Nanobody mutations against a Roseobacteraceae histidine kinase

Target, a histidine kinase from Roseobacteraceae (possibly a single domain of it): MTKVLICEDEALVALDLQMILEDAGFDVVGSYPSVSKAMSALALMKPDLAVLDVRLADGEVFPVADQLKEMGVGIIFHSGHLVKGDITNTFPDAECCMKPVAPGTLIGALKRLQTLDPALPG

Starting nanobody, numbered sequentially along the chain: QVQLVESGGGLVQPRGSLRLSCAASGFTEKPYGMSWYRQAPGKEREMVSTILILIGFANYSDSVKGRFTISRDNAKNTVYLHMNSLKPEDTAVYYCNAQSRRENPWGQGTQVTVSS

Here is the predicted structure of the unmutated complex.
């Protein structure tokens, strides 16, 4: 099963994302509310895809996104609106989904990322 | 061909120190992480320390926390394990392991023996 990491500091949003992904057959390997907790997890394991909120408990998610990019992990940003820094210029291969996201929109973005990495489970 | 070459092992007295090195070469894409594992006779291989190369974030097993320090020299593609306050239970073959997008190769190992 395709492994997905979630970064989201609001517990109800994180739970909603986890339920959407698990219902669609993804393996949610962790949900982290902070940059520091996400980095601790990435030091010990590699997910296949990641769903990232831009703002976390201890700052913006971009150091986590940079690390995931180095690891070859597919990225979805899940935020209220793309604003400062122009996420698409910095992360041109990433998908962006606006909050609140329909389950079909999120799953569609994940499936597009899966086709970009043929080593990922289908 | 990807190669990891460990060095710096040897015989050391209790409470002594050693520095292990792991030099990486032959990667198509640079590793995003490097780890040290060890295997004592009759035991399974266990994680000692790992480091994320980009940001330098390090993690340690509880058994070595506070005594060992992992560090990197990105210019040399080399990772070090600084081992202080060594104990007889640290005696093992120490292995370097690299994490890259496509492969996670192992080094050949270097023996560390802590005895009086």
């Amino acid at each position: 099963m395709t492994k997905v990491l979630i970064c989201e500091d609001e517990a109800l949003v994180a739970l909603d994302l986890q339920m959407i992904l698990e219902d669609a057959g993804f393996d949610v390997v962790g949900s982290y509310p902070s940059v520091s907790k996400a980095m601790s997890a990435l030091a010990l394991m590699k997910p296949d895809l990641a769903v990232l909120d831009v703002r976390l408990a201890d700052g913006e998610v971009f150091p986590v996104a940079d690390q995931l990019k180095e690891m070859g992990v597919g990225i979805i940003f899940h935020s209220g609106h793309l604003v400062k820094g122009d996420i698409t210029n910095t992360f041109p291969d990433a998908e962006c989904c606006m909050k609140p996201v329909a389950p079909g929109t999120l799953i569609g973005a994940l499936k597009r990322l899966q086709t970009l990495d043929p080593a990922l489970p289908g | 061909q990807v190669q990891l070459v460990e060095s710096g092992g040897g015989l050391v007295q209790p409470r002594g120190s050693l520095r292990l090195s792991c030099a990486a070469s032959g990667f198509t894409e640079k590793p995003y992480g490097m780890s040290w594992y060890r295997q004592a006779p009759g035991k399974e291989r266990e994680m000692v320390s790992t480091i994320l190369i980009l940001i330098g974030f390090a993690n340690y097993s509880d058994s070595v926390k506070g005594r060992f320090t992992i560090s990197r020299d990105n210019a040399k593609n080399t990772v070090y394990l600084h081992m202080n306050s060594l104990k007889p239970e640290d005696t093992a073959v120490y292995y370097c392991n690299a994490q890259s997008r496509r492969e996670n190769p192992w080094g050949q190992g270097t023996q560390v023996t802590v005895s009086s």

The structures and binding outcomes here are all predictions, with no experimental measurements behind them.

1. What does p.Leu52Ala do in the binder's CDR2? It brings a large predicted loss. Leu52 rests against Leu42, Ala43 and Gln67 on the target's helices, whereas the alanine mutant cannot be placed on the target with confidence. A lone methyl group probably leaves too much of this largely nonpolar patch uncovered, and the starting design is kept.

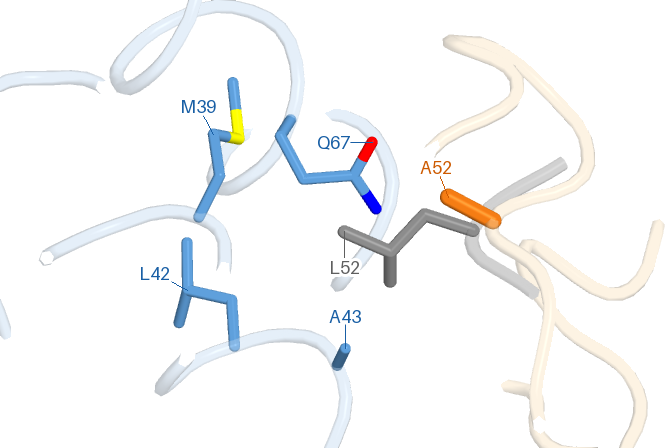
p.Leu52Ala laid onto the earlier design's pose near target Met39, Leu42, Ala43 and Gln67, with the old side chain gray, the new one orange and target residues blue. In every panel, a dashed line is a polar contact in that particular model; some don't hold up in repeat predictions, and the text doesn't count them.

2. How does p.Leu54Tyr, also in CDR2, fare? Predicted affinity falls. Leu54 lies against the target's helical Asp66 and Gln67, and with tyrosine no reliable binding arrangement emerges. The rigid ring may fit this surface less well than a compact, branched side chain. Leucine stays.

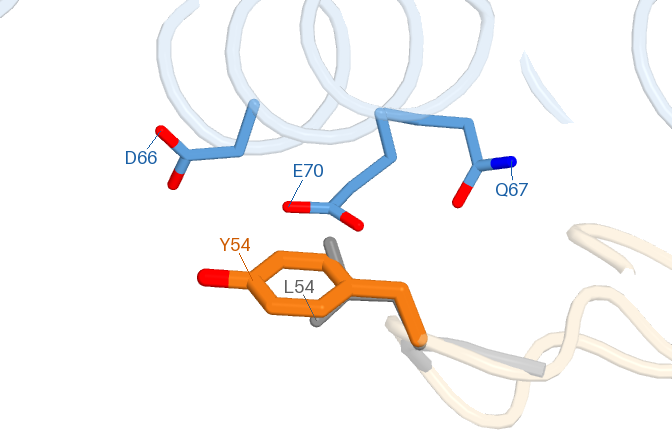
p.Leu54Tyr with target Asp66, Gln67 and Glu70.

3. What follows from p.Ile55Thr, the next position along CDR2? This mutation is predicted to improve binding. Both side chains touch the target's Met39, so the contacts alone do not explain the gain. Threonine keeps isoleucine's branched shape while being smaller and more polar, which may suit a partly exposed site. This mutant becomes the best design so far.

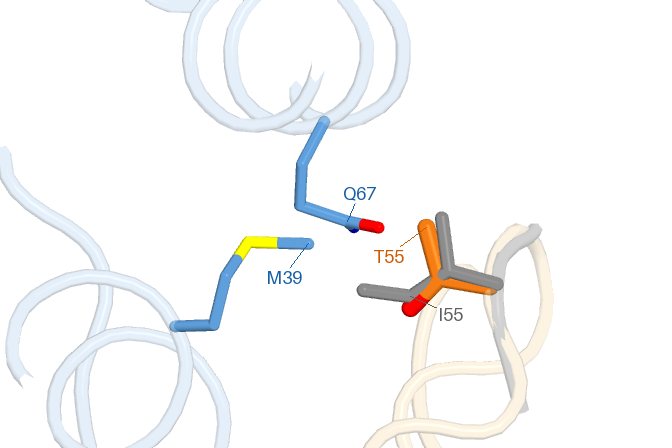
p.Ile55Thr with target Met39 and Gln67.

4. What happens with p.Phe57Val in CDR2? The mutant is predicted to bind better. Phe57 spreads across target Ser36, Met39 and Ser40, while valine touches only Met39. Nearby, the binder's Thr50 trades its nonpolar contact with target Ala43 for a hydrogen bond to that residue's backbone. Removing the ring may let the binder settle more favorably against the helix, even though this position covers less of it. Val57 is carried forward.

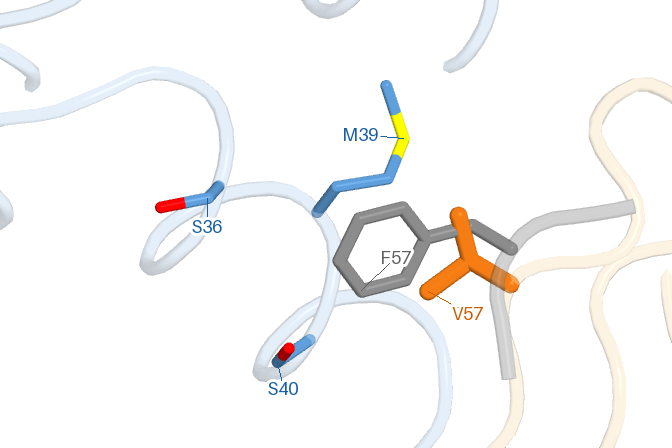
p.Phe57Val with target Ser36, Met39 and Ser40.

5. How does the design respond to p.Gly33Arg in CDR1? The result is a predicted gain. Gly33 has no lasting contact with the target. Arginine hydrogen-bonds to the backbone of target Leu42 and Met45 and leans against Ala43 and Met45, although the binder's Tyr32 loses touch with target Lys46. Where a helix gives way to a loop, as here, backbone carbonyls are often free to accept hydrogen bonds, which probably suits arginine's guanidinium group. Arg33 joins the best design so far.

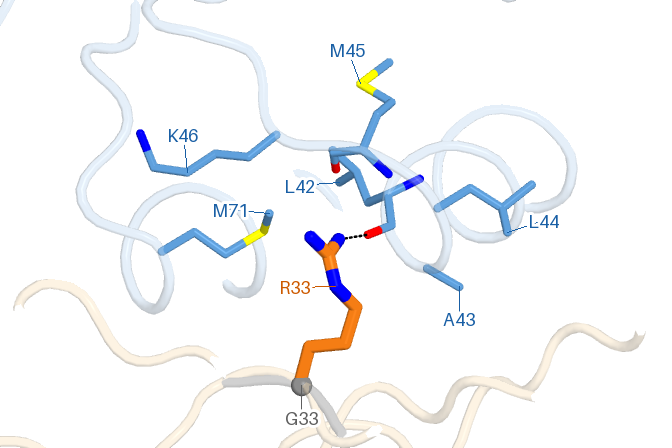
p.Gly33Arg with target Leu42, Ala43, Met45 and Lys46.

6. What is the effect of p.Leu52Asp in CDR2? Predicted affinity falls sharply. In the best design so far, Leu52 nestles among target Met39, Leu42, Ala43 and Gln67; with aspartate, the model finds no dependable complex. A short, charged side chain would shed water here without gaining an oppositely charged partner, a likely cost on top of the lost nonpolar contact. The mutation is dropped.

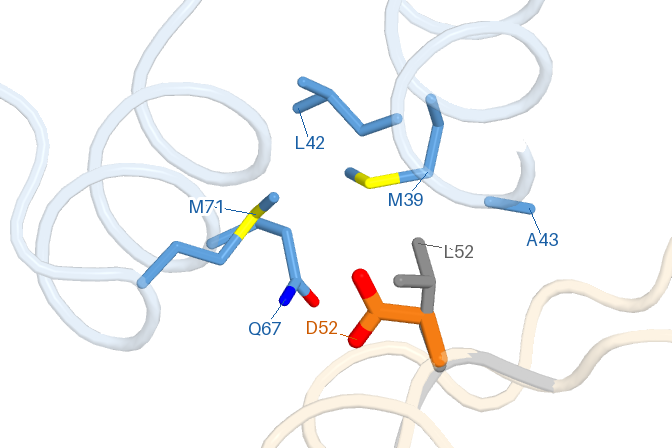
p.Leu52Asp laid onto the earlier design's pose, with target Met39, Leu42, Ala43 and Gln67.

7. Where does p.Tyr32Arg, in CDR1, take the design? It is predicted to impair binding severely. Tyr32 lies against the target's Met71, and the arginine mutant has no well-defined placement. Aromatic rings pair well with methionine, and a flexible, charged chain is probably a poor substitute. Tyrosine is retained.

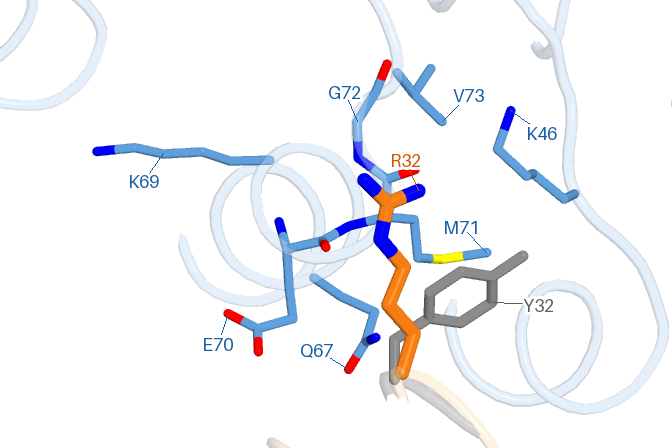
p.Tyr32Arg laid onto the earlier design's pose, with target Lys46, Glu70 and Met71.

8. What comes of p.Leu52Phe in CDR2? The mutant is predicted to bind far worse. Leucine's fit against target Met39, Leu42, Ala43 and Gln67 gives way to an uncertain complex. Phenylalanine is nonpolar too, so hydrophobicity alone does not seem to be enough. Together with the alanine and aspartate mutants, this suggests a site that also selects for size and shape. Leu52 remains.

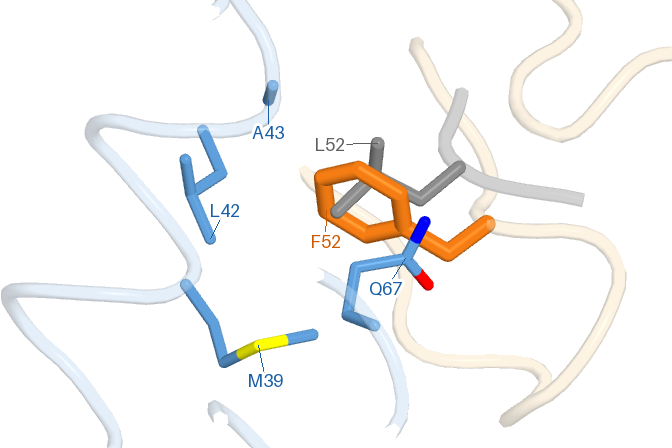
p.Leu52Phe with target Met39, Leu42, Ala43 and Gln67.

9. How does p.Arg33Tyr/p.Leu54Trp, spanning CDR1 and CDR2, perform? The pair gives a large predicted loss. It removes both the arginine that bonds to the backbone of target Leu42 and Met45 and the leucine beside target Asp66 and Gln67, and no convincing complex is found. Tyrosine could hardly reproduce arginine's hydrogen bonding, and tryptophan may be too bulky, but their effects cannot be separated. Neither is kept.

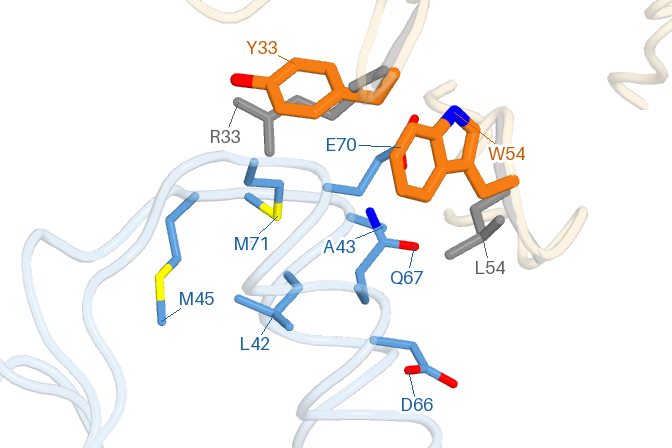
p.Arg33Tyr/p.Leu54Trp laid onto the earlier design's pose, with target Leu42, Met45, Asp66 and Gln67.

10. What about p.Tyr32Trp/p.Arg33Glu, at neighboring CDR1 positions? Predicted affinity drops steeply. Before the change, Tyr32 meets target Met71 and Arg33 bonds to the backbone of target Leu42 and Met45; afterwards, the binder's position is unresolved. Glutamate's carboxylate cannot donate hydrogen bonds to carbonyls, and tryptophan needs more room than tyrosine. Either or both could be responsible, and both are discarded.

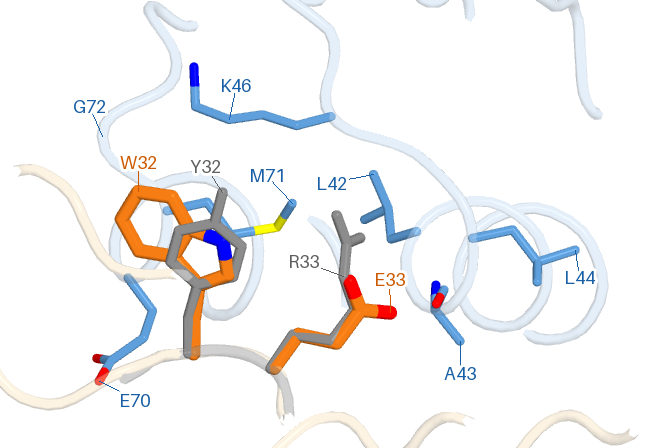
p.Tyr32Trp/p.Arg33Glu laid onto the earlier design's pose, with target Leu42, Ala43, Lys46 and Met71.

11. What does p.Leu52Val/p.Arg101Lys do across CDR2 and CDR3? It is predicted to impair binding greatly. Leu52 covers the patch around target Leu42, while Arg101 hydrogen-bonds to the backbone of target Lys69 and Glu70 and touches Gly72 in the following loop. The double mutant yields no trustworthy arrangement. Valine has less reach than leucine, and lysine keeps the charge without arginine's broad hydrogen-bonding head, though the loss cannot be assigned to either alone. The best design so far is unchanged.

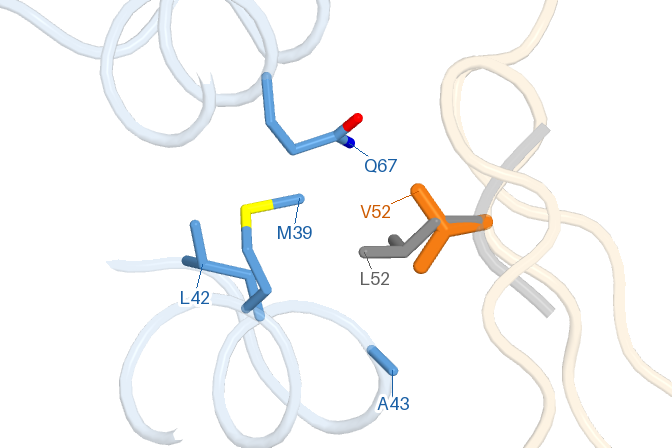
p.Leu52Val with target Met39, Leu42, Ala43 and Gln67.

12. How does p.Val57Leu in CDR2 compare? It brings a predicted loss. Leucine still touches target Met39, but the binder's Leu52 and Thr55 both lose their contacts with that methionine. The longer side chain may hold its neighbors away from the helix, which would agree with valine also doing better than phenylalanine here. Val57 stays.

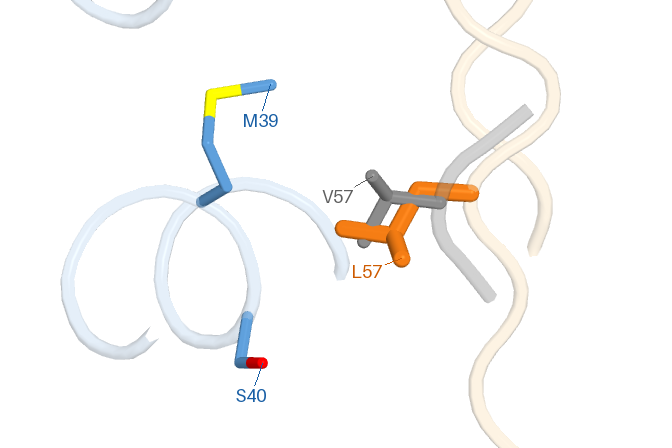
p.Val57Leu with target Met39 and Ser40.

13. What happens when CDR3 carries p.Arg101Tyr? Predicted affinity falls a long way. Arginine's hydrogen bonds to the backbone of target Lys69 and Glu70 disappear, along with its contact with Gly72, and tyrosine only grazes target Asp117. A single hydroxyl on a stiff ring probably cannot replace a positively charged group donating hydrogen bonds at the end of this helix. Arg101 is kept.

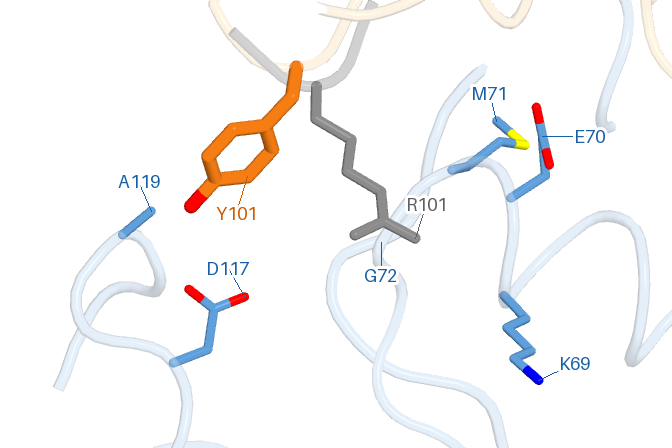
p.Arg101Tyr with target Lys69, Glu70, Gly72 and Asp117.

14. How does p.Asn59Phe/p.Arg101His, in CDR2 and CDR3, turn out? This mutant is predicted to bind much worse. Phe59 touches target Leu44, as asparagine did. His101 merely brushes target Met71, without arginine's backbone hydrogen bonds, and the binder's Leu52 slips off target Met39. The missing bonds are a plausible cause given the result for p.Arg101Tyr, but phenylalanine's own effect is unknown. Both mutations are set aside.

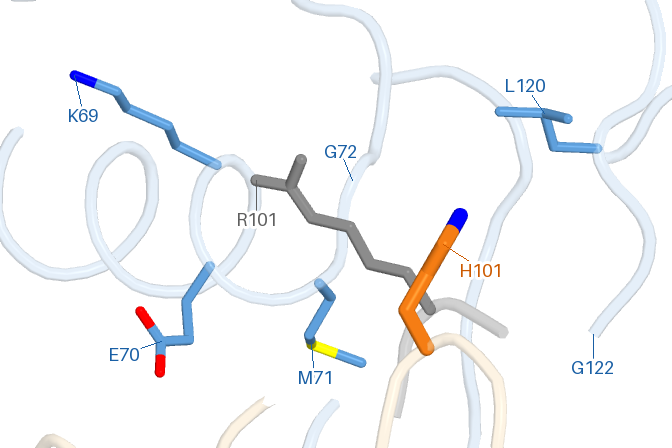
p.Arg101His with target Lys69, Glu70, Met71 and Gly72.

15. What is the result of p.Tyr32Met in CDR1? A large predicted loss follows. Tyrosine's contact with target Met71 is replaced by a complex too uncertain to interpret. Methionine is uncharged, so the earlier loss with arginine may reflect more than charge: both replacements lack a flat aromatic face. The binder keeps Tyr32.

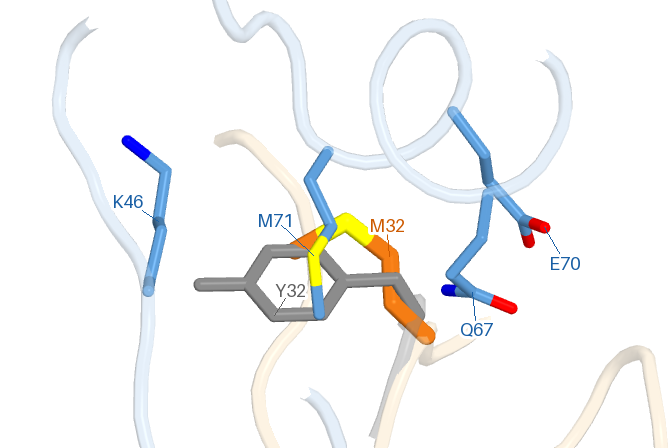
p.Tyr32Met with target Lys46, Gln67, Glu70 and Met71.

16. What does p.Lys30Arg/p.Asn59Met do in CDR1 and CDR2? Predicted affinity rises. Lys30 has no persistent partner, whereas Arg30 forms a salt bridge with target Glu70. Asn59 touches only target Leu44, while the longer, nonpolar methionine extends along Ser40, Ala43 and Leu44. The binder's Thr50 also regains its nonpolar contact with Ala43. Both the charge pairing and the broader coverage of the helix could help, and neither mutation is tested alone. They enter the best design so far together.

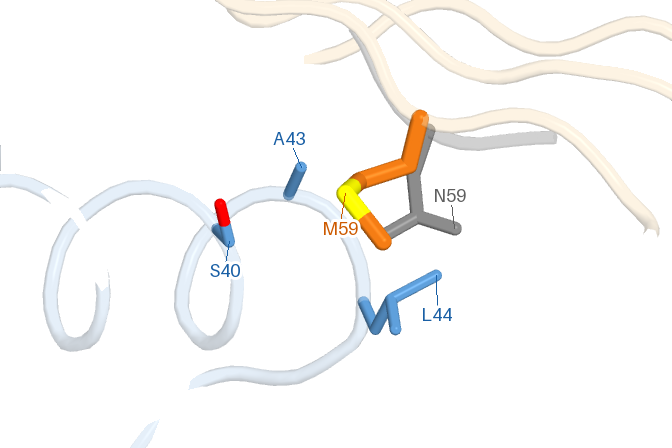
p.Asn59Met with target Ser40, Ala43 and Leu44.

17. How does p.Leu54Phe in CDR2 fare? It is predicted to impair binding markedly. Leu54 now lies along target Asp66, Gln67 and Glu70; phenylalanine keeps Asp66 and Glu70 but loses Gln67. As with tyrosine, a rigid ring seems to follow this helical surface less well than leucine does. The mutation is not adopted.

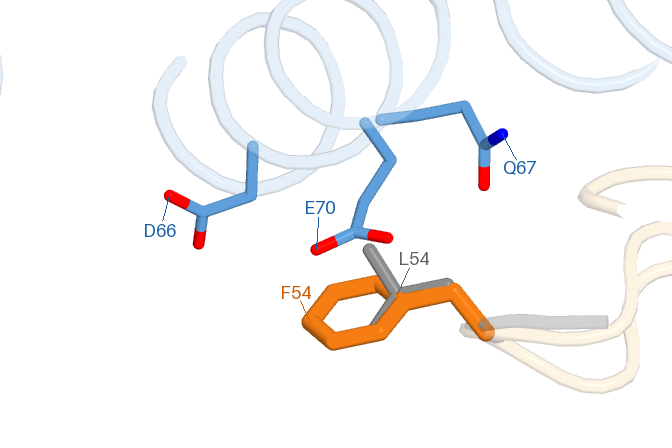
p.Leu54Phe with target Asp66, Gln67 and Glu70.

18. What does p.Tyr32Phe change in CDR1? Predicted affinity stays about the same. Phenylalanine preserves the contact with target Met71 and adds one with Lys46, to no clear benefit. Set beside the arginine and methionine mutants, this suggests that the ring matters and its hydroxyl is dispensable. The best design so far keeps Tyr32.

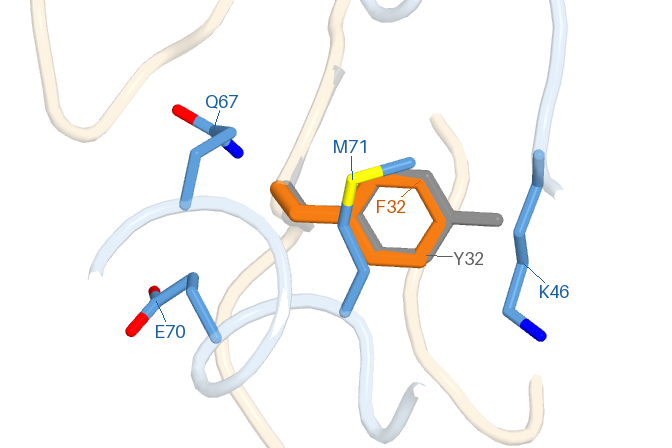
p.Tyr32Phe with target Lys46, Gln67, Glu70 and Met71.

The best design overall is mutant 16, which carries p.Lys30Arg/p.Gly33Arg/p.Ile55Thr/p.Phe57Val/p.Asn59Met. It is predicted to bind far better than the starting nanobody, and its interface is modelled with confidence.

Final sequence: QVQLVESGGGLVQPRGSLRLSCAASGFTERPYRMSWYRQAPGKEREMVSTILILTGVAMYSDSVKGRFTISRDNAKNTVYLHMNSLKPEDTAVYYCNAQSRRENPWGQGTQVTVSS

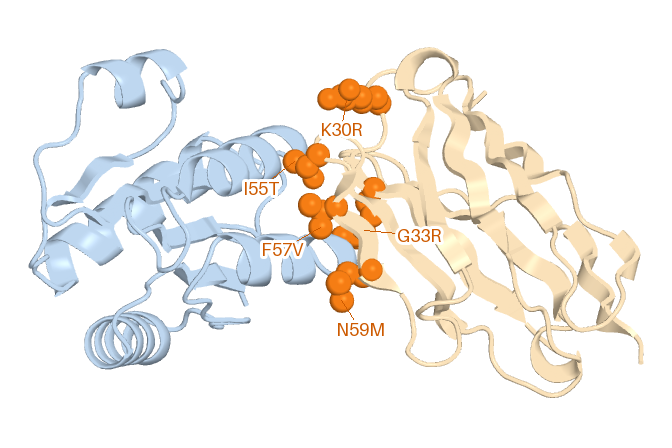
The whole final complex, with the target pale blue, the binder pale orange and the side chains that differ from the start as orange spheres.

Against this target, the predictions favor a binder that fits closely over the helical stretches Met39 to Leu44 and Asp66 to Met71. In CDR2, that means leucine at 52 against target Leu42, Ala43 and Gln67, and leucine at 54 along Asp66, Gln67 and Glu70. Small, branched side chains are preferred beside target Met39, with threonine at 55 and valine at 57, while the binder's Thr50 bonds to the backbone of target Ala43. In CDR1, position 32 calls for a tyrosine or phenylalanine ring against target Met71.

The predictions also favor arginines that reach the target's backbone where these helices end: Arg33 for Leu42 and Met45, and Arg101 for Lys69 and Glu70. The binder's Arg30, paired with target Glu70, and Met59, lying over target Ser40, Ala43 and Leu44, are supported only as a combination.

The modelled outcomes argue against smaller, charged or aromatic replacements at binder position 52, rings at 54, side chains larger than valine at 57, and flexible chains in place of the ring at 32. Every mutant that replaces Arg33 or Arg101 is also predicted to bind far worse, although only p.Arg101Tyr tests such a replacement alone.